# Tuning a minibinder against a DUF4304 domain-containing protein

The target, a DUF4304 domain-containing protein: MTARNVVQEALERFGRQAGLEKKSGAWYRGGDEVIAVVDLQKSQYGPQYYLNLGFWLRELEGERYPKGSECHILLRLETLVPQERHRIVHLLDMEEDVPDEQRIEELVALLTDRVLPVIERAGTVAGLRALVDDGTLASAAIRGPAQRVLSSAT

The starting binder, 69 residues long: EDIEEWFIEFRHYFKDLVKDSKDGESDTPSFEVDGPRYEVTVVDGKVTVKASSPKDNEELKELLERILR

Backbone model:
């Protein structure tokens, strides 16, 4: 019997509700200057998951939808909202005893309340720069070319 | 373990970092994975890894190099 993947269901529900576009198993918000990518990674070592967030600056490579691993800016959901890190890790761990519908609802609410506003602000370089400057993206890995764009006076 | 899976998932990011370093770029991304902060420095194709937790930096370097092969 195949276990229900409620984490994938939560991501699916969030993506549809937020108007994101699904491509190749990941969810995209195509902003004017920046593409945001949300994907789900399953641990190789157990029934735990990671939610990854990436941003791609269109000016650096133009008009395609990157894989999450190709993005210029990368972070995990639990480091975006560090005050809720343990709760996020708990909800993404299927060994934890959480009723399925509650897990889905809590994940969708977390994504909607905490992640979607960041995705919306990140649609422009100015918005991304503000998110870096105010520390929201302090945990993120940022490629050098992207760092130079975000550090430029405008 | 968490850092291993980060390196695996985002290996293309690091492969590009290594490739760009051979073209003269020097880059030290700093990021957090499950609490600890990591710095990966790549200069002329050479990787170093530094962690804010009591992990062995040499072991982390060797781990990333294996993933990038």
């Amino acid at each position: 019997m195949t276990a229900r993947n409620v984490v994938q269901e939560a991501l699916e529900r969030f993506g549809r509700q937020a108007g994101l576009e699904k491509k190749s198993g990941a969810w995209y918000r195509g902003g004017d200057e920046v593409i945001a990518v949300v994907d789900l990674q399953k641990s190789q070592y157990g029934p735990q998951y990671y939610l990854n967030l990436g941003f791609w600056l269109r000016e650096l490579e133009g008009e395609r939808y990157p894989k999450g691993s190709e993005c210029h800016i990368l972070l995990r959901l639990e480091t975006l909202v560090p005050q809720e890190r343990h709760r996020i890790v708990h909800l993404l761990d299927m060994e934890e005893d959480v009723p399925d519908e509650q897990r889905i609802e809590e994940l969708v609410a977390l994504l909607t309340d905490r992640v979607l506003p960041v995705i919306e602000r990140a649609g422009t370089v100015a918005g991304l720069r503000a998110l870096v400057d105010d520390g929201t993206l302090a945990s993120a890995a940022i490629r050098g070319p992207a760092q130079r764009v975000l550090s430029s006076a405008t | 373990e968490d850092i291993e899976e980060w390196f695996i998932e985002f290996r293309h990011y690091f492969k590009d970092l290594v490739k760009d370093s051979k073209d003269g770029e020097s880059d030290t991304p700093s990021f957090e994975v499950d609490g600890p902060r990591y710095e990966v420095t790549v200069v002329d194709g050479k990787v170093t890894v530094k962690a804010s937790s009591p992990k062995d930096n040499e072991e982390l370097k060797e781990l990333l190099e294996r993933i990038l092969r």

The binder's first helix lay across target strands bearing D39, Q41, Y50, N52 and L74, with its front end beside the target's S43–Y45 loop. Further along, the binder met a target loop running from A138 to R143 and the helix carrying R148.

All the structures and binding effects described here were computed, not measured. Each design was made from the parent, meaning the best design up to that point, and substitutions always refer to the binder.

## 1. E5D/Y13E

Carrying E5D/Y13E, the binder was predicted to attach far less firmly. E5 had hydrogen-bonded to target Q41, S43, Q44 and Y50, while Y13 lay against target L74, A141 and R143. The variant had no reliable bound structure. Shorter reach at position 5 or a charge beside nonpolar target residues at 13 could have been responsible.

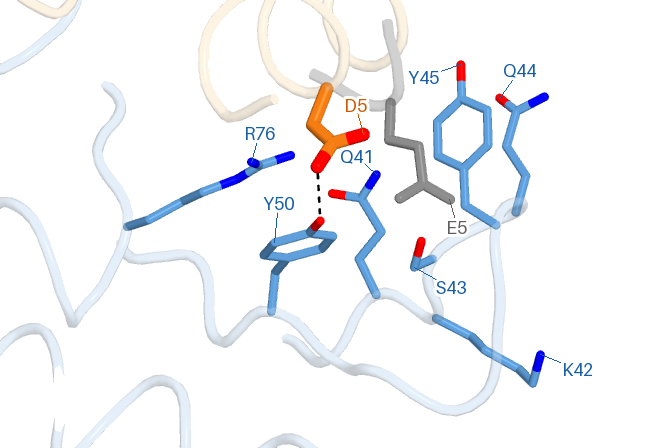
E5D near target Q41, S43, Y45 and Y50, with the old side chain gray, the new one orange and target residues blue. The close-ups each come from a single predicted structure, whose polar contacts are dashed; only those that persist from model to model count as bonds in the text.

## 2. Y13F

With Y13F, the modelled complex appeared more stable than the parent's. Phenylalanine gave up tyrosine's hydrogen bonds to the target backbone at I142 and R143, but kept the packing against L74, A141 and R143 and added I142. Binder D27 also gained a salt bridge to target R148. The hydroxyl may not have repaid the cost of shedding its water. This design became the parent.

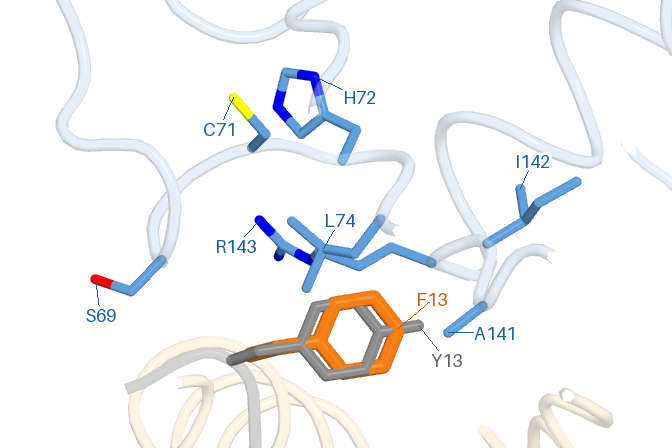
Y13F among target L74, A141, I142 and R143.

## 3. S30D/F31L

With S30D/F31L, predicted binding weakened sharply. S30 had only grazed target A140 and A141, while F31 rested on A141. No convincing complex emerged, leaving it open whether the new charge or the lost ring mattered more.

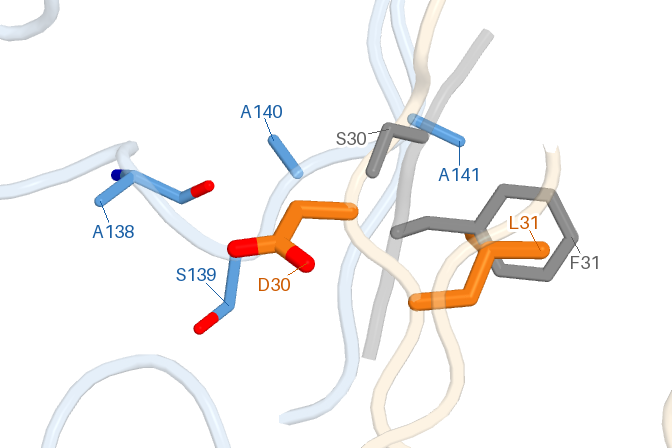
S30D and F31L beside target A138 through A141.

## 4. E4I/E32M

Built from the Y13F parent, E4I/E32M was the weaker binder in the prediction. Isoleucine lost E4's hydrogen bond to target Y45. M32 kept the backbone pairing with target S139 and added a hydrogen bond to T79. That points tentatively to position 4, though neither substitution was tested alone.

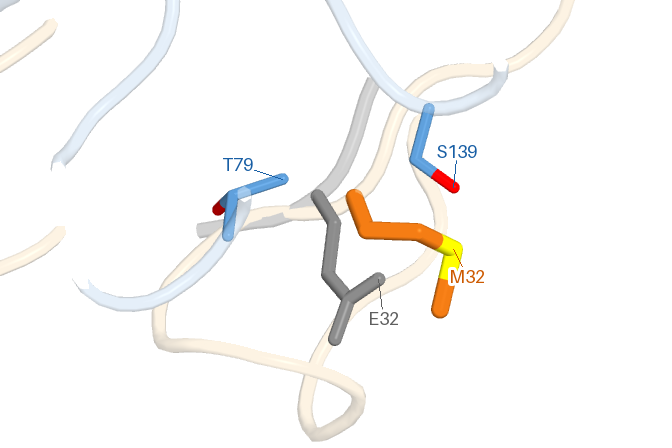
E32M with target T79 and S139.

## 5. E9K/D16E

With E9K/D16E in place, the target was expected to be held more tightly. E9 had put a negative charge near target D39. Lysine turned that repulsion into a salt bridge while still lying against target Q41.

E16 traded D16's salt bridge to target R143 for simple packing and approached the like-charged target E61. Binder H12 also gained contact with target E70. The charge reversal looks the likelier source of the gain, but it was never isolated. Both substitutions joined Y13F in the new parent.

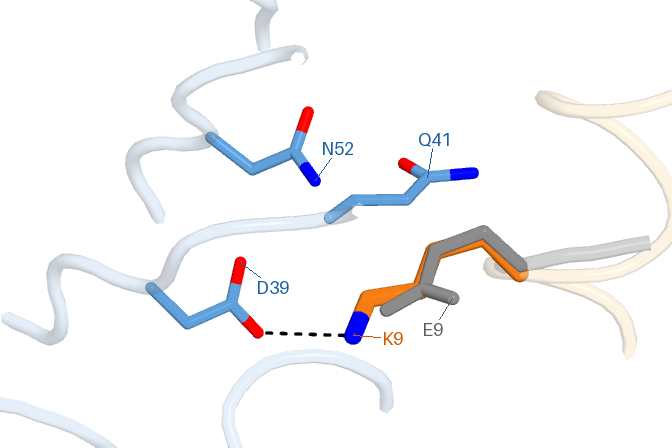
E9K near target D39, Q41 and N52.

## 6. E25D/R37K

Following E25D/R37K, computed binding was greatly reduced. D25 retained the salt bridge to target R148, but K37 lost arginine's hydrogen bond to the target backbone at A138. Binder D2 also lost its hydrogen bond to target Y50. Both substitutions preserved charge, which suggests that reach and shape mattered too.

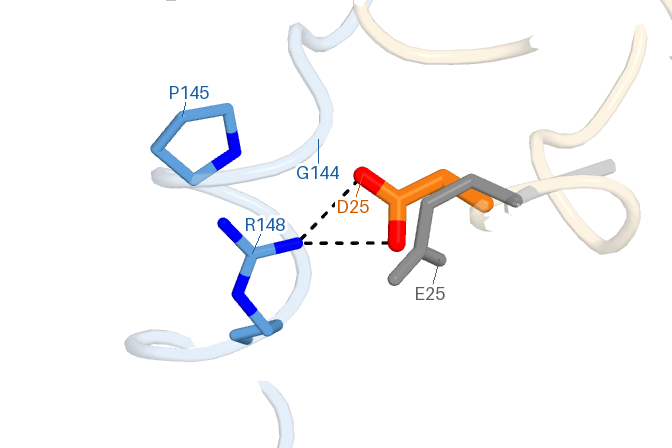
E25D near target G144, P145 and R148, with the old binder overlaid on the new pose.

## 7. F10R

Carrying F10R, the binder was predicted to grip much less firmly. F10 had nestled against target N52, S69 and L74, and the variant could not be placed with confidence. A flexible, charged side chain was probably a poor replacement for a flat ring next to leucine.

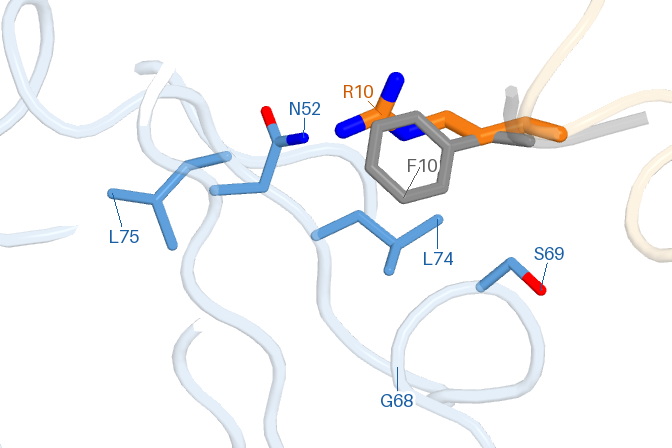
F10R overlaid on the earlier pose, near target N52, S69 and L74.

## 8. I8R/F10R

The modelled I8R/F10R complex appeared far less stable than the parent's. I8 had merely brushed target Q44, and again no dependable binding arrangement was found. F10R alone had been enough for such a drop, and the second arginine did not rescue it.

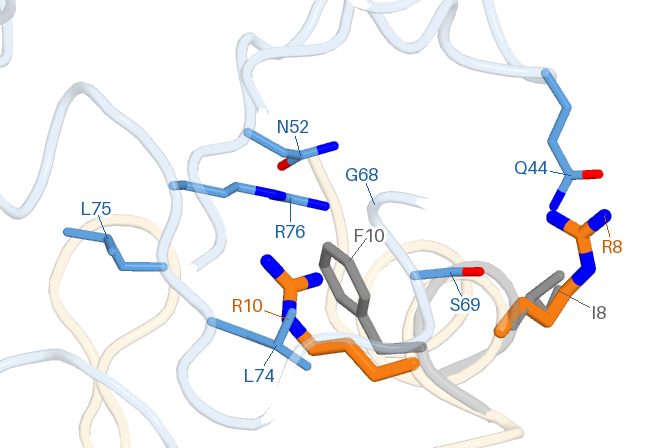
I8R and F10R overlaid on the earlier pose, near target Q44, N52, S69 and L74.

## 9. I8R/D27E

With I8R/D27E, predicted binding fell steeply. R8 found no lasting partner on the target. D27 had sat against target G144 and formed a salt bridge with R148, whereas the longer E27 only skimmed target Q147. Losing that charge pair is a plausible cause, although I8R may have contributed.

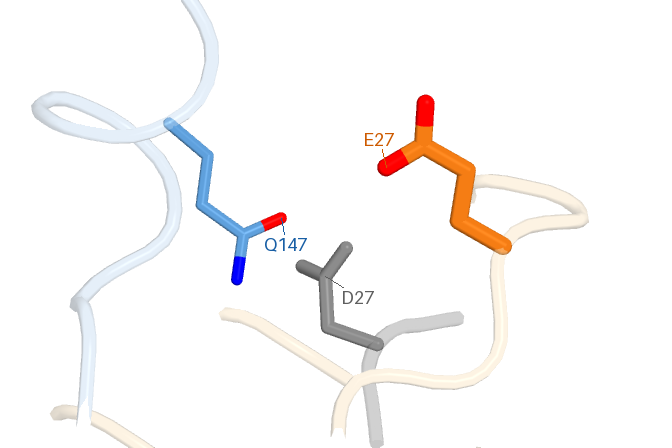
D27E beside target Q147, with the old binder overlaid on the new pose.

## 10. E25Q

The E25Q variant was computed to be a much weaker binder than its parent. Glutamine still touched target R148 but could not form E25's salt bridge, and binder D27 slipped off target G144. A new salt bridge from binder E16 to target R143 did not make up the difference. Since glutamine and glutamate are similar in size, the missing charge is the likely explanation.

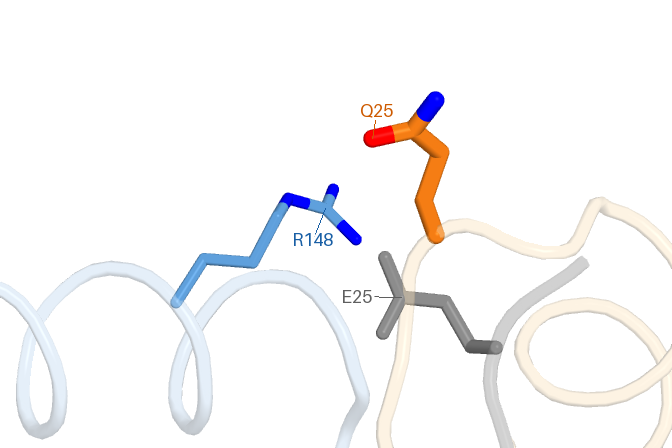
E25Q beside target R148, with the old binder overlaid on the new pose.

## 11. S30T

Were S30T adopted, the target would be held more weakly, according to the prediction. Serine had made glancing contact with target A138 and A140, and threonine did so only with A140. These faint contacts do not explain the loss.

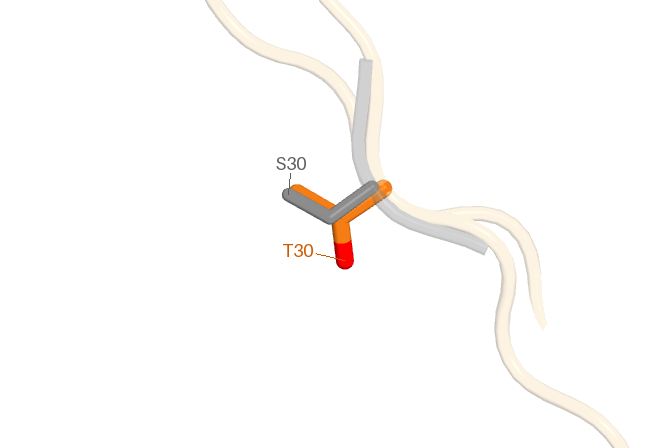
S30T, with no target residue close enough to be drawn.

## 12. E4L/F13M

Following E4L/F13M, modelled binding was greatly reduced. The pair removed both E4's hydrogen bond to target Y45 and the ring that lay against target L74 and A141 through R143. No trustworthy complex resulted. Methionine is nonpolar but may fill that space less well, though its effect cannot be separated from that of E4L.

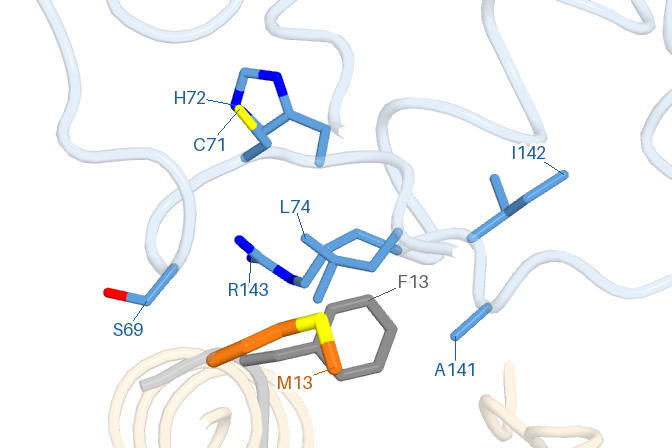
F13M overlaid on the earlier pose, among target L74, A141, I142 and R143.

## 13. E32P

Carrying E32P, the binder was expected to attach far less firmly. E32 had paired backbone to backbone with target S139, and the variant had no well-defined bound position. Proline lacks an amide hydrogen and distorts strands, so it probably disrupted a pairing that methionine had preserved.

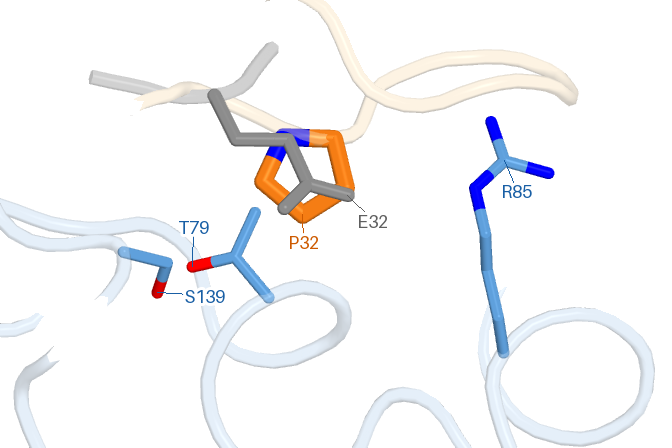
E32P near target T79, R85 and S139.

## 14. F31H

With F31H, the computed complex looked much less stable than the parent's. Histidine stayed against target A141 and even added a hydrogen bond to the backbone of S139. However, binder D27 lost its hold on target G144 and R148. The more polar ring may have unsettled the neighbouring binder loop.

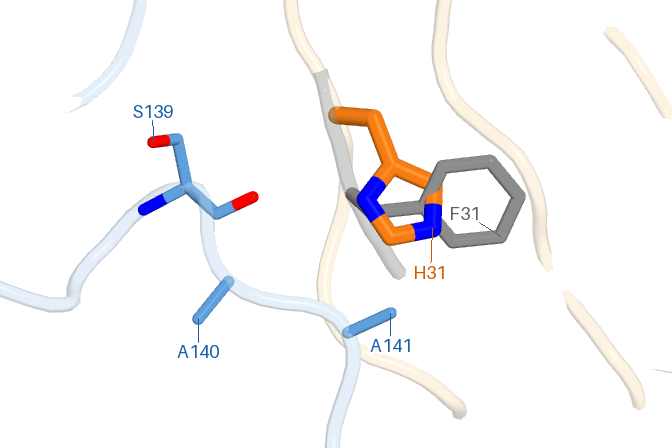
F31H beside target S139, A140 and A141.

## 15. I8R/P29V

With I8R/P29V, predicted binding weakened. R8, like isoleucine, hardly reached target Q44. V29 settled against target A141, where proline had only grazed I142, but binder D27 lost its salt bridge to target R148. Proline's rigidity may have helped position that loop, although P29V was not tested alone.

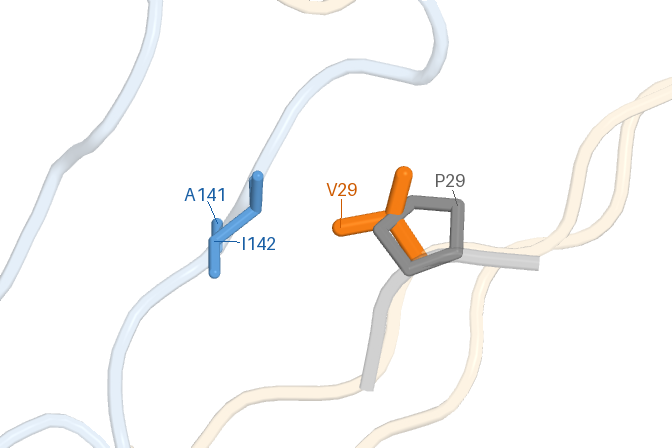
P29V near target A141 and I142.

## 16. F13S/F31H

Compared with the parent, F13S/F31H was by far the weaker predicted binder. Both phenylalanines had touched target A141, and no credible bound structure remained without them. F31H was already costly alone, and little serine probably left a gap beside target L74 as well.

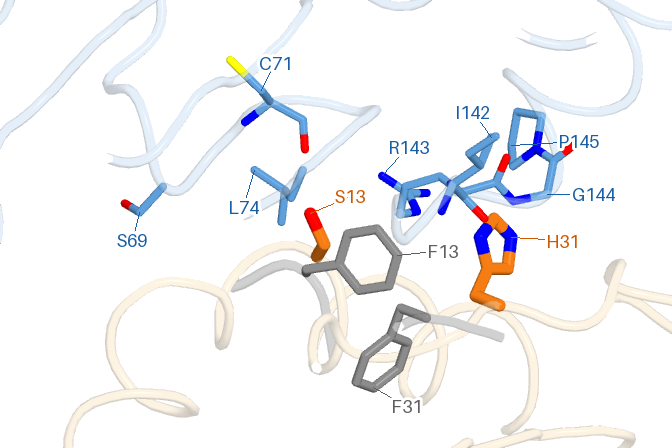
F13S and F31H overlaid on the earlier pose, near target L74, I142 and R143.

## 17. E1L

With E1L in place, the target was expected to be held much more weakly. Leucine did not keep E1's contact with target Y45. Binder D2's hydrogen bond to target Y50 gave way to a backbone one, and binder F13 left target I142. The helix may have shifted, though the contacts do not fully explain so large a loss.

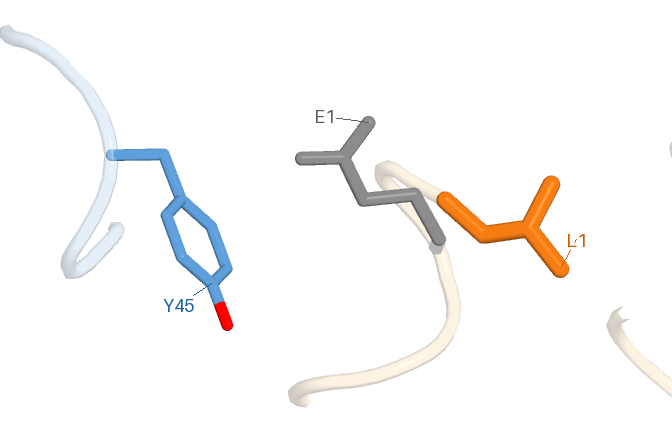
E1L beside target Y45.

## 18. F13Q

Following F13Q, computed binding was sharply reduced. Without the ring against target L74, A141, I142 and R143, the binder could not be reliably positioned. This single substitution supports the inference that the patch prefers a large nonpolar ring, in keeping with every other variant at position 13.

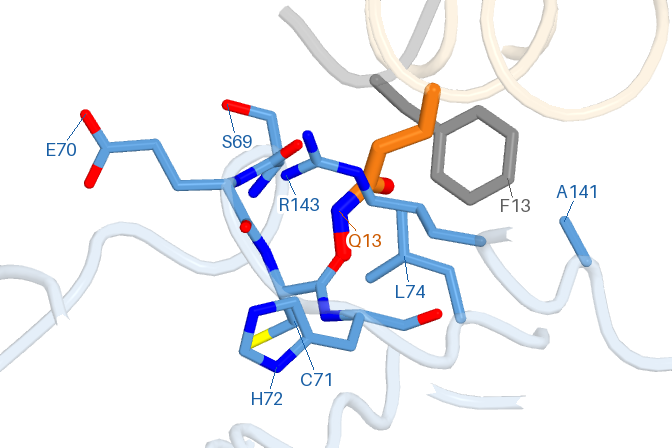
F13Q among target S69, L74, A141 and R143.

## 19. E5L

Carrying E5L, the binder was predicted to attach less firmly. Leucine preserved the backbone hydrogen bond to target Q41 and the packing against S43, Q44, Y45 and Y50. It lost glutamate's hydrogen bonds to target S43, Y50 and the Q44 backbone, suggesting that filling the space did only part of the job.

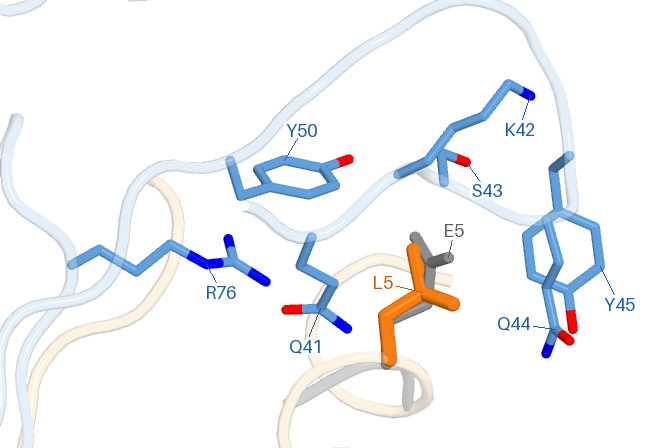
E5L among target Q41, S43, Q44, Y45 and Y50.

## What this target wants

The best binder was design 5, carrying E9K/Y13F/D16E. It had a confidently modelled interface and far better predicted binding than the start.

Its sequence: EDIEEWFIKFRHFFKELVKDSKDGESDTPSFEVDGPRYEVTVVDGKVTVKASSPKDNEELKELLERILR

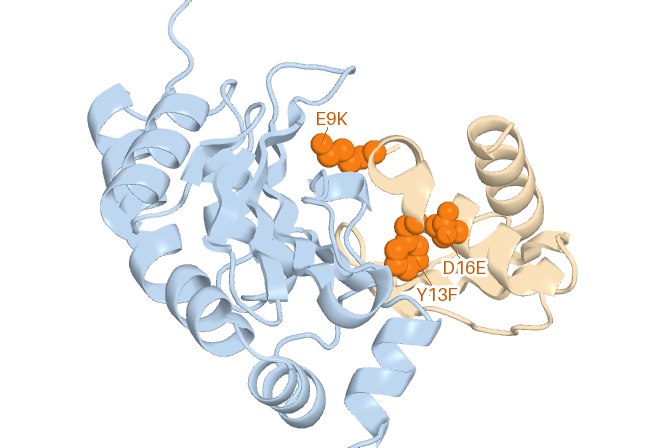
The whole final complex, with the target pale blue, the binder pale orange and side chains that differ from the start as orange spheres.

The predictions favor a nonpolar, aromatic centre, with binder F10, F13 and F31 covering the surface around target L74 and A141. At position 13, phenylalanine did better even than a hydrogen-bonding tyrosine.

Around that centre, they favor matched polar partners: binder E5 for target S43 and Y50, and binder E25 for target R148. Paired substitutions suggest, less certainly, lysine at 9 facing target D39, aspartate at 27 facing target R148 and arginine at 37 reaching target A138. Position 32 appears to need a backbone able to pair with target S139.

The predictions argue against polar or charged replacements for the central rings, proline at 32, and nonpolar replacements for the binder's glutamates near target Y45. Even swaps that preserve charge deserve caution, because a change in length can put a partner out of reach.